Fitting a nanobody to RsfS

How can a binder cover greasy side chains without stranding the charges beside them? This site on the ribosomal silencing factor RsfS mixes aromatic and aliphatic residues with acidic ones, which are costly to take out of water without a polar partner.

The target sequence: MTVEQMVKVIYDAIDDKLGKDISIIKVGEVSSLCDYFVIATAGSQRQVKAIADNVEDELTKLEIESRGKEGYETQEWILLDFGDIMVHVFNEENRAYYNLEKMWKDAPYVDVDTLA

The starting nanobody: EVQLVESGGGLVQPGGSLRLSCAASGFYFIFSPLSWVRQAPGKGLEWIGRISFDGDTDYNPSLKSLVTISRDNSKNTLYLQMNSLRAEDTATYYCAKAKSPSPDGDYPPYGYAYWGQGTTVTVSS

Predicted structure:
């Protein structure tokens, strides 16, 4: 399974739980941190957790486990680290406040429909 | 596990300067806001300030002219620069982290979950 195929699975898992404003950023173009960020917004702490859980569940079906995760206790910003991909699920307030896209503004956005 | 280890404390003359360090591990430092807190002997905790993951700082207004917080993401290290030190700055200095990478989650509602052991600064002639 390619990294791009994993991004698509993650995108679909977020969308299945009605995640909003889903951004895919190819951070590997400007950083050695990882290849992609996938960033999503949820309307409540409960939905933040539901999205993050579904992302993990779908990747577990493919025998892929996260290497690390943070934020599950507060559910305001959950980070899931899958190595080449970092998934960020924010509530609305924290999505706007942190604006991670601004820090990686030189990295290209990717349209999910272009992923192989 | 989250680990925070302060260093750089010691004896300093009034009017002097000192830089404290906090070495961090066990969490995603690049995404985490971090704080400095101090406790003078026999006193309560005093918040010094906070630095966001992007470098933005927020300081206790009473200390703002005396302190500077910075971070080095390549070394996973938080710094506290203190200048024009006075006897009342004698304290144990701690770095601290909330449970979550939330930007304001650690300010009033969540508190700090992880603390270093502290480093002691003594300002005396």
């Amino acid at each position: 399974m390619t990294v791009e195929q994993m991004v698509k699975v993650i995108y679909d898992a977020i969308d299945d739980k009605l995640g909003k404003d889903i951004s895919i950023i190819k951070v590997g173009e400007v950083s050695s941190l990882c290849d992609y960020f996938v960033i999503a917004t949820a309307g409540s702490q409960r939905q933040v957790k539901a999205i993050a859980d579904n992302v993990e569940d779908e990747l577990t079906k493919l025998e892929i486990e996260s290497r690390g995760k943070e934020g599950y206790e507060t559910q305001e910003w959950i980070l899931l680290d899958f190595g080449d991909i970092m998934v960020h699920v924010f509530n609305e307030e924290n999505r706007a406040y942190y604006n991670l896209e601004k820090m990686w503004k030189d990295a290209p956005y990717v349209d999910v429909d272009t992923l192989a | 596990e989250v680990q925070l280890v302060e260093s750089g404390g010691g004896l300093v003359q009034p009017g002097g300067s000192l830089r404290l360090s906090c070495a961090a591990s066990g969490f995603y430092f690049i995404f985490s806001p971090l704080s400095w807190v101090r406790q003078a002997p026999g006193k309560g905790l005093e918040w010094i300030g906070r630095i966001s993951f992007d470098g933005d700082t927020d300081y206790n207004p009473s200390l703002k002219s005396l302190v500077t917080i910075s971070r080095d993401n390549s070394k996973n290290t938080l710094y506290l620069q203190m200048n024009s030190l006075r006897a009342e700055d004698t304290a144990t200095y701690y770095c601290a982290k909330a449970k979550s990478p939330s930007p304001d989650g650690d300010y009033p509602p969540y508190g700090y979950a992880y603390w270093g052991q502290g480093t002691t600064v003594t300002v005396s002639s």

All structures and binding outcomes here are computed, not measured. Numbering runs sequentially along each chain, not by an antibody scheme. Mutations are always in the binder, and each variant is compared with the template, the best design so far.

Problem: Does D104I strengthen or weaken the complex with RsfS?

Solution: It is predicted to do neither. In the binder's CDR3 loop, D104 has no steady partner, while isoleucine rests against target Y97. The added contact brings no clear benefit, so the template stays.

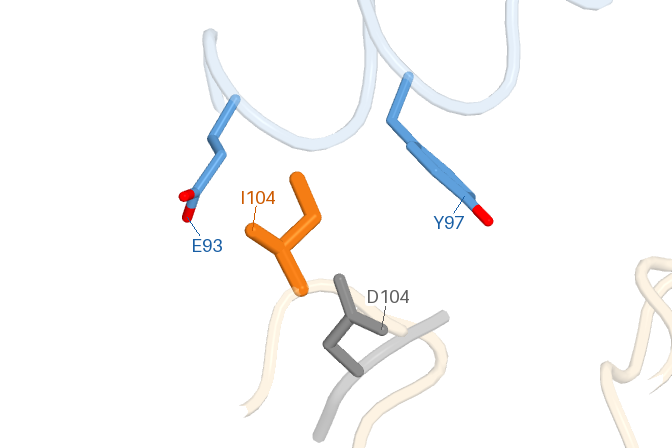
D104I, with the old side chain gray, the new one orange, and target E93 and Y97 blue. Only one of the repeated predictions is pictured each time, with dashes for its possible hydrogen bonds; the text goes by what most predictions agree on, which may be fewer bonds.

Problem: Is the effect of F31Y/K99R on affinity positive, negative, or null?

Solution: Strongly negative, by prediction. In the template, F31 of CDR1 nestles among target F37, W77, L79, M86, H88 and W104, and K99 of CDR3 forms a salt bridge with target E73. The variant cannot be placed reliably. Burying a hydroxyl in that greasy pocket may be costly, but neither mutation is tested alone.

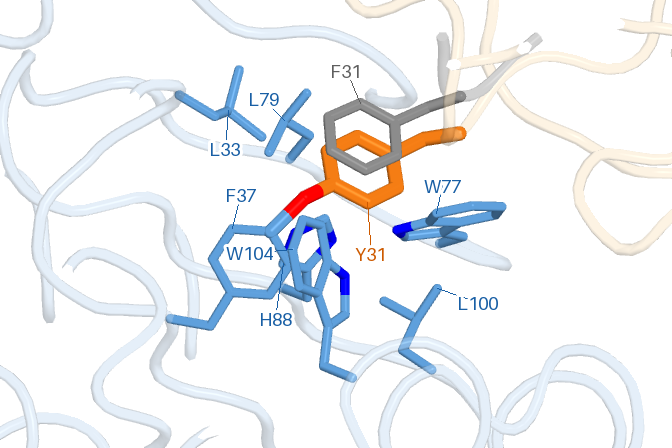
F31Y among target F37, W77, L79, H88 and W104.

Problem: Would F53V/P103A/D104W be preferred over the template?

Solution: No; neither is predicted to bind better. In CDR2, valine keeps target Y98 and M103 but loses L100. Alanine gives up proline's contacts with target N94, Y97 and Y98, while tryptophan meets target E93. These changes may cancel, or each may matter little.

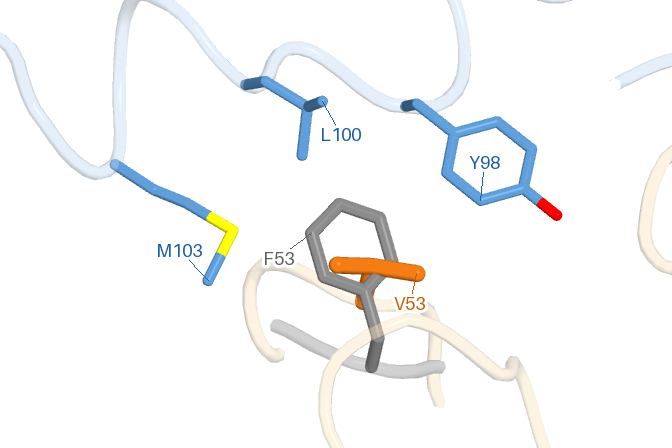
F53V beside target Y98, L100 and M103.

Problem: Does F31L/D104Y make this binder stickier?

Solution: No, it is modelled as far less sticky, and no trustworthy arrangement emerges. Since binder position 104 accepts other bulky residues, losing the F31 ring is the likelier cause, though unproven.

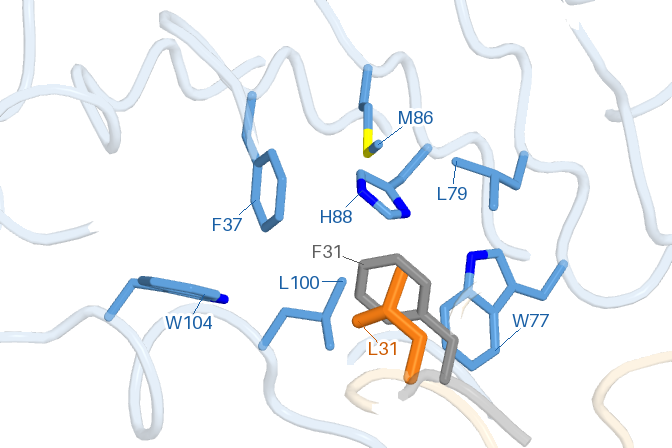
F31L among target F37, W77, L79 and M86.

Problem: Compared with the template, does S52Q/F53I/S102G improve binding?

Solution: Yes, predicted binding improves greatly, and this becomes the template. Where S52 of CDR2 has no steady partner, the longer glutamine hydrogen-bonds to target Y97 and lies against it. Isoleucine keeps target Y98 and M103, and glycine replaces serine's glancing contacts with a backbone hydrogen bond to target Y98. The new bonds plausibly help, but the credit cannot be divided.

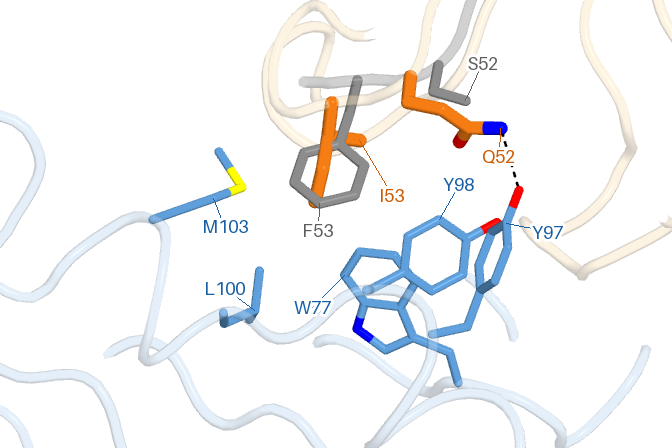
S52Q/F53I beside target Y97, Y98 and M103.

Problem: On this template, does D104I strengthen or weaken the complex?

Solution: Neither, the prediction says. Unlike aspartate, isoleucine touches target E93, N94 and Y97, yet that is not enough for it to be kept.

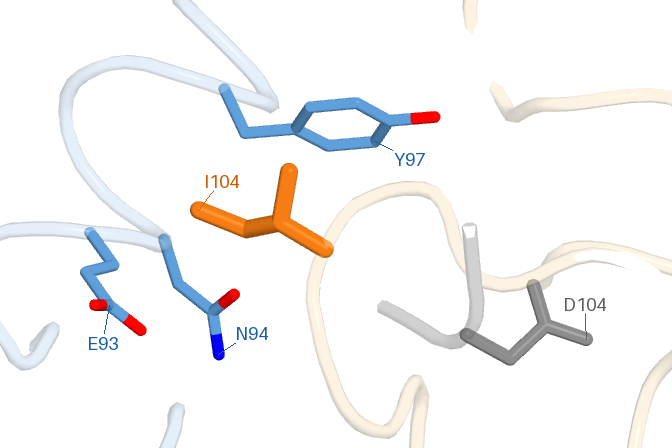
D104I near target E93, N94 and Y97, with the old binder laid onto the new pose.

Problem: Is the effect of S100G/G102S on affinity positive, negative, or null?

Solution: Null, as computed. Binder position 100, in CDR3, loses its hydrogen bond to target T74 and only grazes E70 and G71. Position 102 trades its backbone bond to target Y98 for a hydrogen bond to E76, and binder I53 gains target W77. The exchanges may balance.

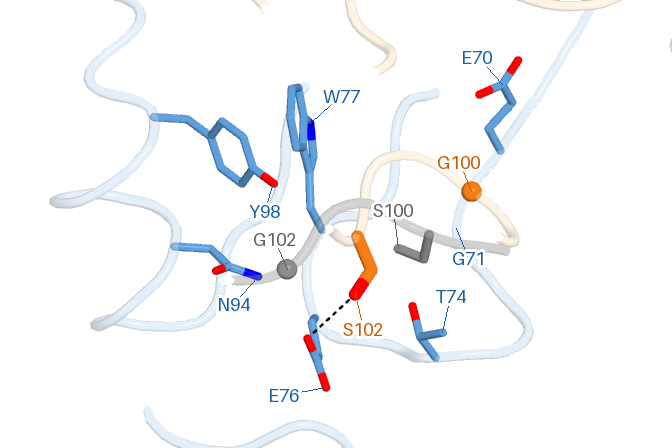
S100G/G102S near target G71, T74, E76 and Y98.

Problem: Would F27R/Y28L/R50F be preferred over the template?

Solution: No, the template is predicted to bind better. In CDR1, F27 only brushes target E70, whereas arginine forms a salt bridge with target D81. But leucine loses Y28's hydrogen bonds to target E70 and D81 and its contacts with G68 and M86. Binder position 50 has no steady contact either way. The tyrosine's loss may outweigh the gains.

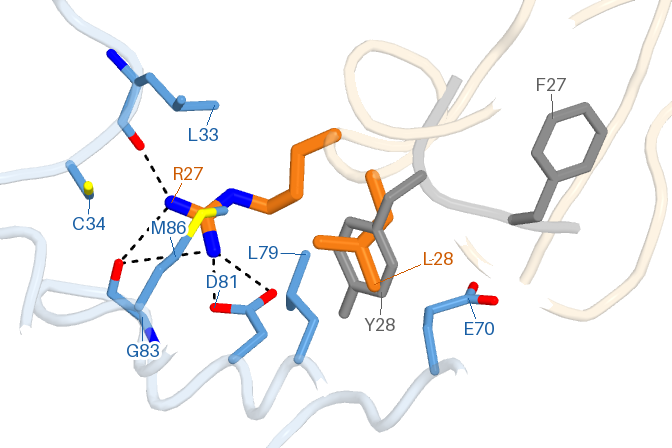
F27R/Y28L beside target L33, E70, L79, D81 and M86.

Problem: Does S100G/D104I make this binder stickier?

Solution: Yes, it is modelled as stickier, and both mutations join the template. Glycine again gives up target T74, isoleucine lies against target E93, Y97 and Y98, and binder P101 gains target E70, although binder G102 loses its bond to Y98. Since D104I alone makes no clear difference, glycine may let the loop settle in a way that suits the isoleucine.

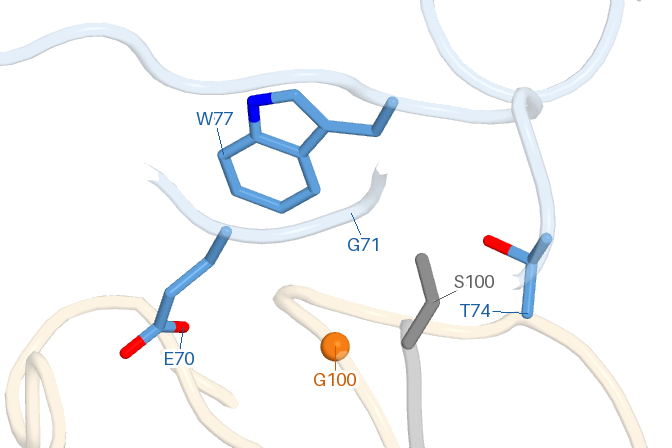
S100G near target E70, G71, T74 and W77.

Problem: Compared with the template, does Y28H/P101M improve binding?

Solution: No, predicted binding declines. Histidine still hydrogen-bonds to target E70 and D81 but misses G68 and M86. In CDR3, methionine keeps target W77 and adds a backbone bond to Y98, but loses proline's contacts with E70 and G71. Either the smaller ring or the loss of proline's rigidity could be responsible.

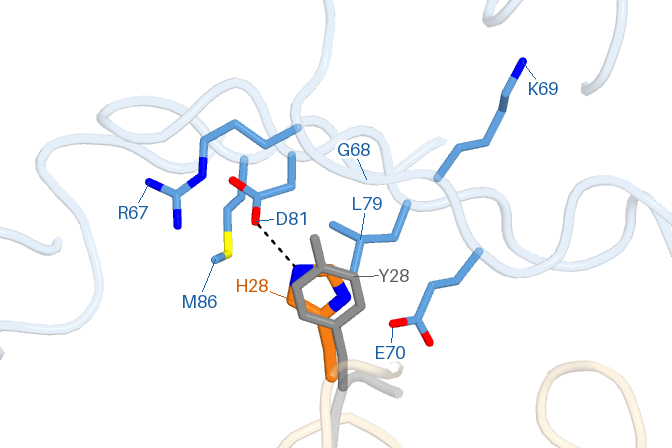
Y28H beside target G68, E70, D81 and M86.

Problem: Does I53W strengthen or weaken the complex?

Solution: It weakens the modelled complex greatly. Tryptophan keeps target Y98 and M103 and even hydrogen-bonds to the Y98 backbone, but loses W77, while binder D54 loses target M103. With phenylalanine, valine and isoleucine all accommodated earlier, the double ring is probably too bulky.

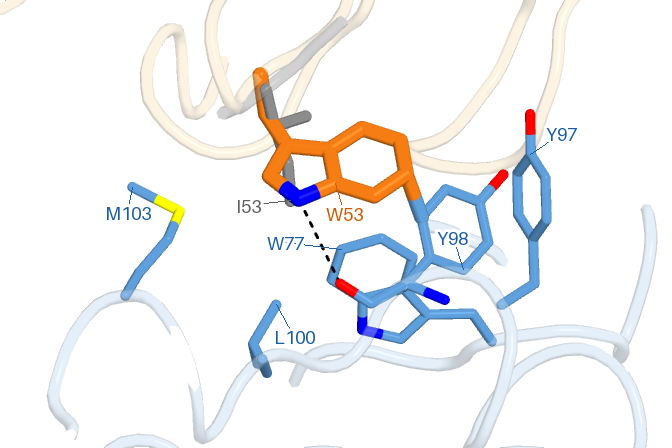
I53W beside target W77, Y98 and M103.

Problem: Is the effect of F31W on affinity positive, negative, or null?

Solution: The computed effect is strongly negative. Tryptophan stays in the pocket and reaches target L100 but loses M86 and W104, and binder Q52 no longer rests on target Y97. This single mutation suggests a pocket sized for phenylalanine.

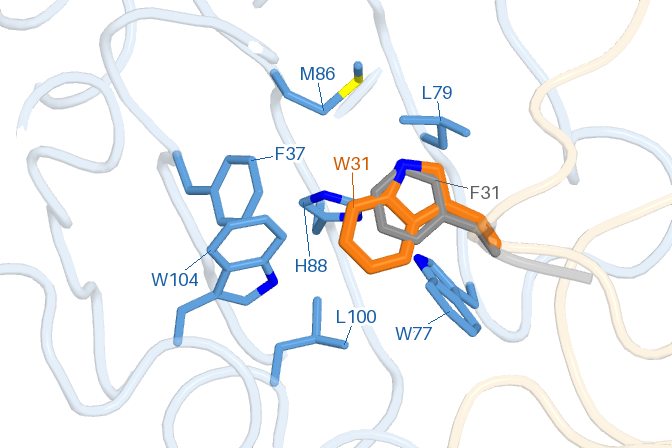
F31W among target F37, W77, M86, L100 and W104.

Problem: Would Y28G/F31M/G102K be preferred over the template?

Solution: No, the template is expected to bind far better. The variant removes two well-packed CDR1 rings and puts lysine where glycine just skims target W77 and Y98. It has no dependable pose, so blaming the missing rings is only an inference.

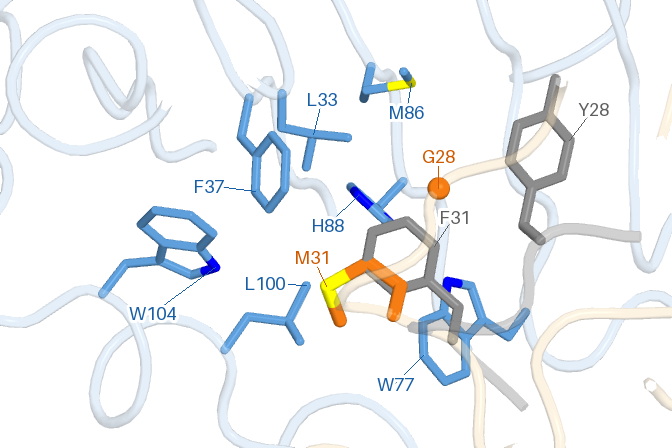
Y28G/F31M with target F37, W77, M86 and H88.

Problem: Does P103G make this binder stickier?

Solution: Yes, it is predicted to be stickier, and it becomes the template. Both residues make a backbone hydrogen bond to target Y98, so the contacts do not explain the gain. Glycine may relieve strain in CDR3.

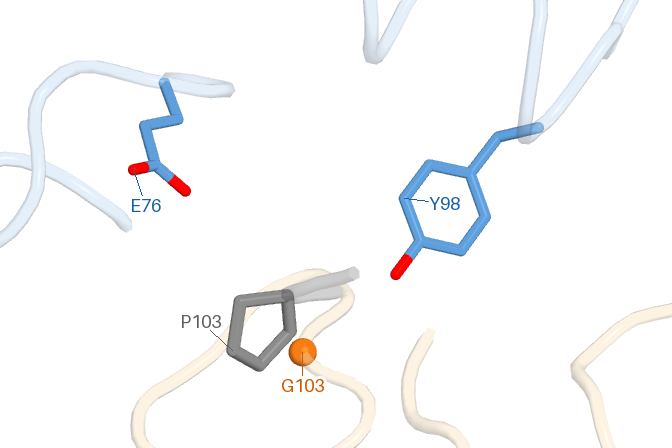
P103G near target E76 and Y98.

Problem: Compared with the template, does K99F improve binding?

Solution: No, predicted binding is on a par, and lysine stays. Phenylalanine still leans on target E73 but cannot form the salt bridge, suggesting that this charge pair adds little net benefit.

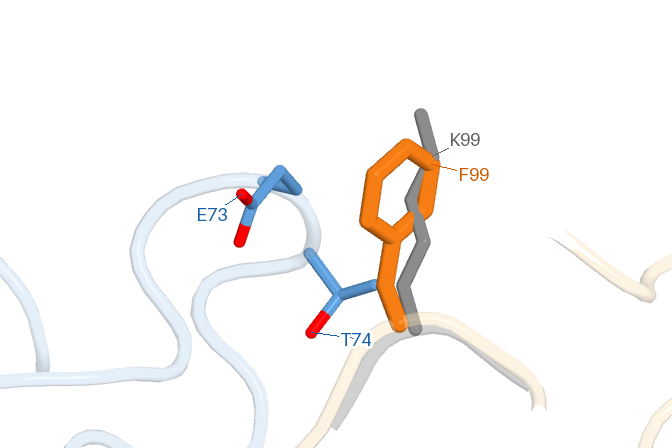
K99F beside target E73 and T74.

The best design carries S52Q/F53I/S100G/S102G/P103G/D104I. Its interface is confidently modelled, and it is predicted to bind far better than the start.

Its sequence: EVQLVESGGGLVQPGGSLRLSCAASGFYFIFSPLSWVRQAPGKGLEWIGRIQIDGDTDYNPSLKSLVTISRDNSKNTLYLQMNSLRAEDTATYYCAKAKGPGGIGDYPPYGYAYWGQGTTVTVSS

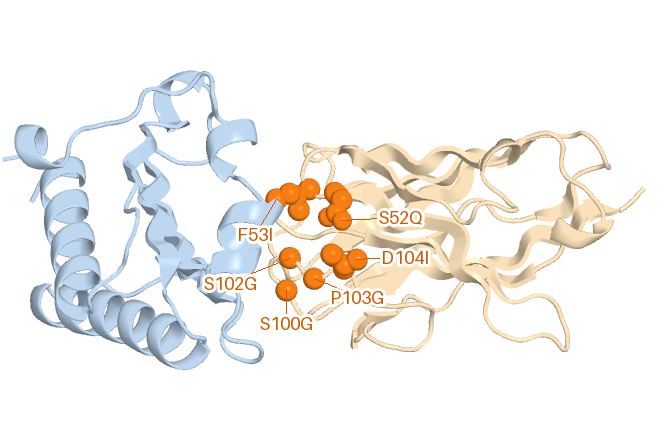
The final complex, with RsfS pale blue, the binder pale orange and mutated side chains as orange spheres.

What does RsfS want from a binder? The predictions favor two aromatic anchors in CDR1: phenylalanine at 31 for the hydrophobic pocket, and tyrosine at 28 for packing and hydrogen bonds around target E70 and D81. In CDR2 they favor glutamine at 52, reaching target Y97, together with a moderately sized hydrophobe at 53. In CDR3 they favor glycines at 100, 102 and 103 around P101, with backbone bonds to target G71 and Y98, plus isoleucine at 104, which shows no gain alone. Binder position 99 need not be charged. They argue against tryptophan at 31 or 53, and against variants that replace either anchor, even when new contacts appear in exchange.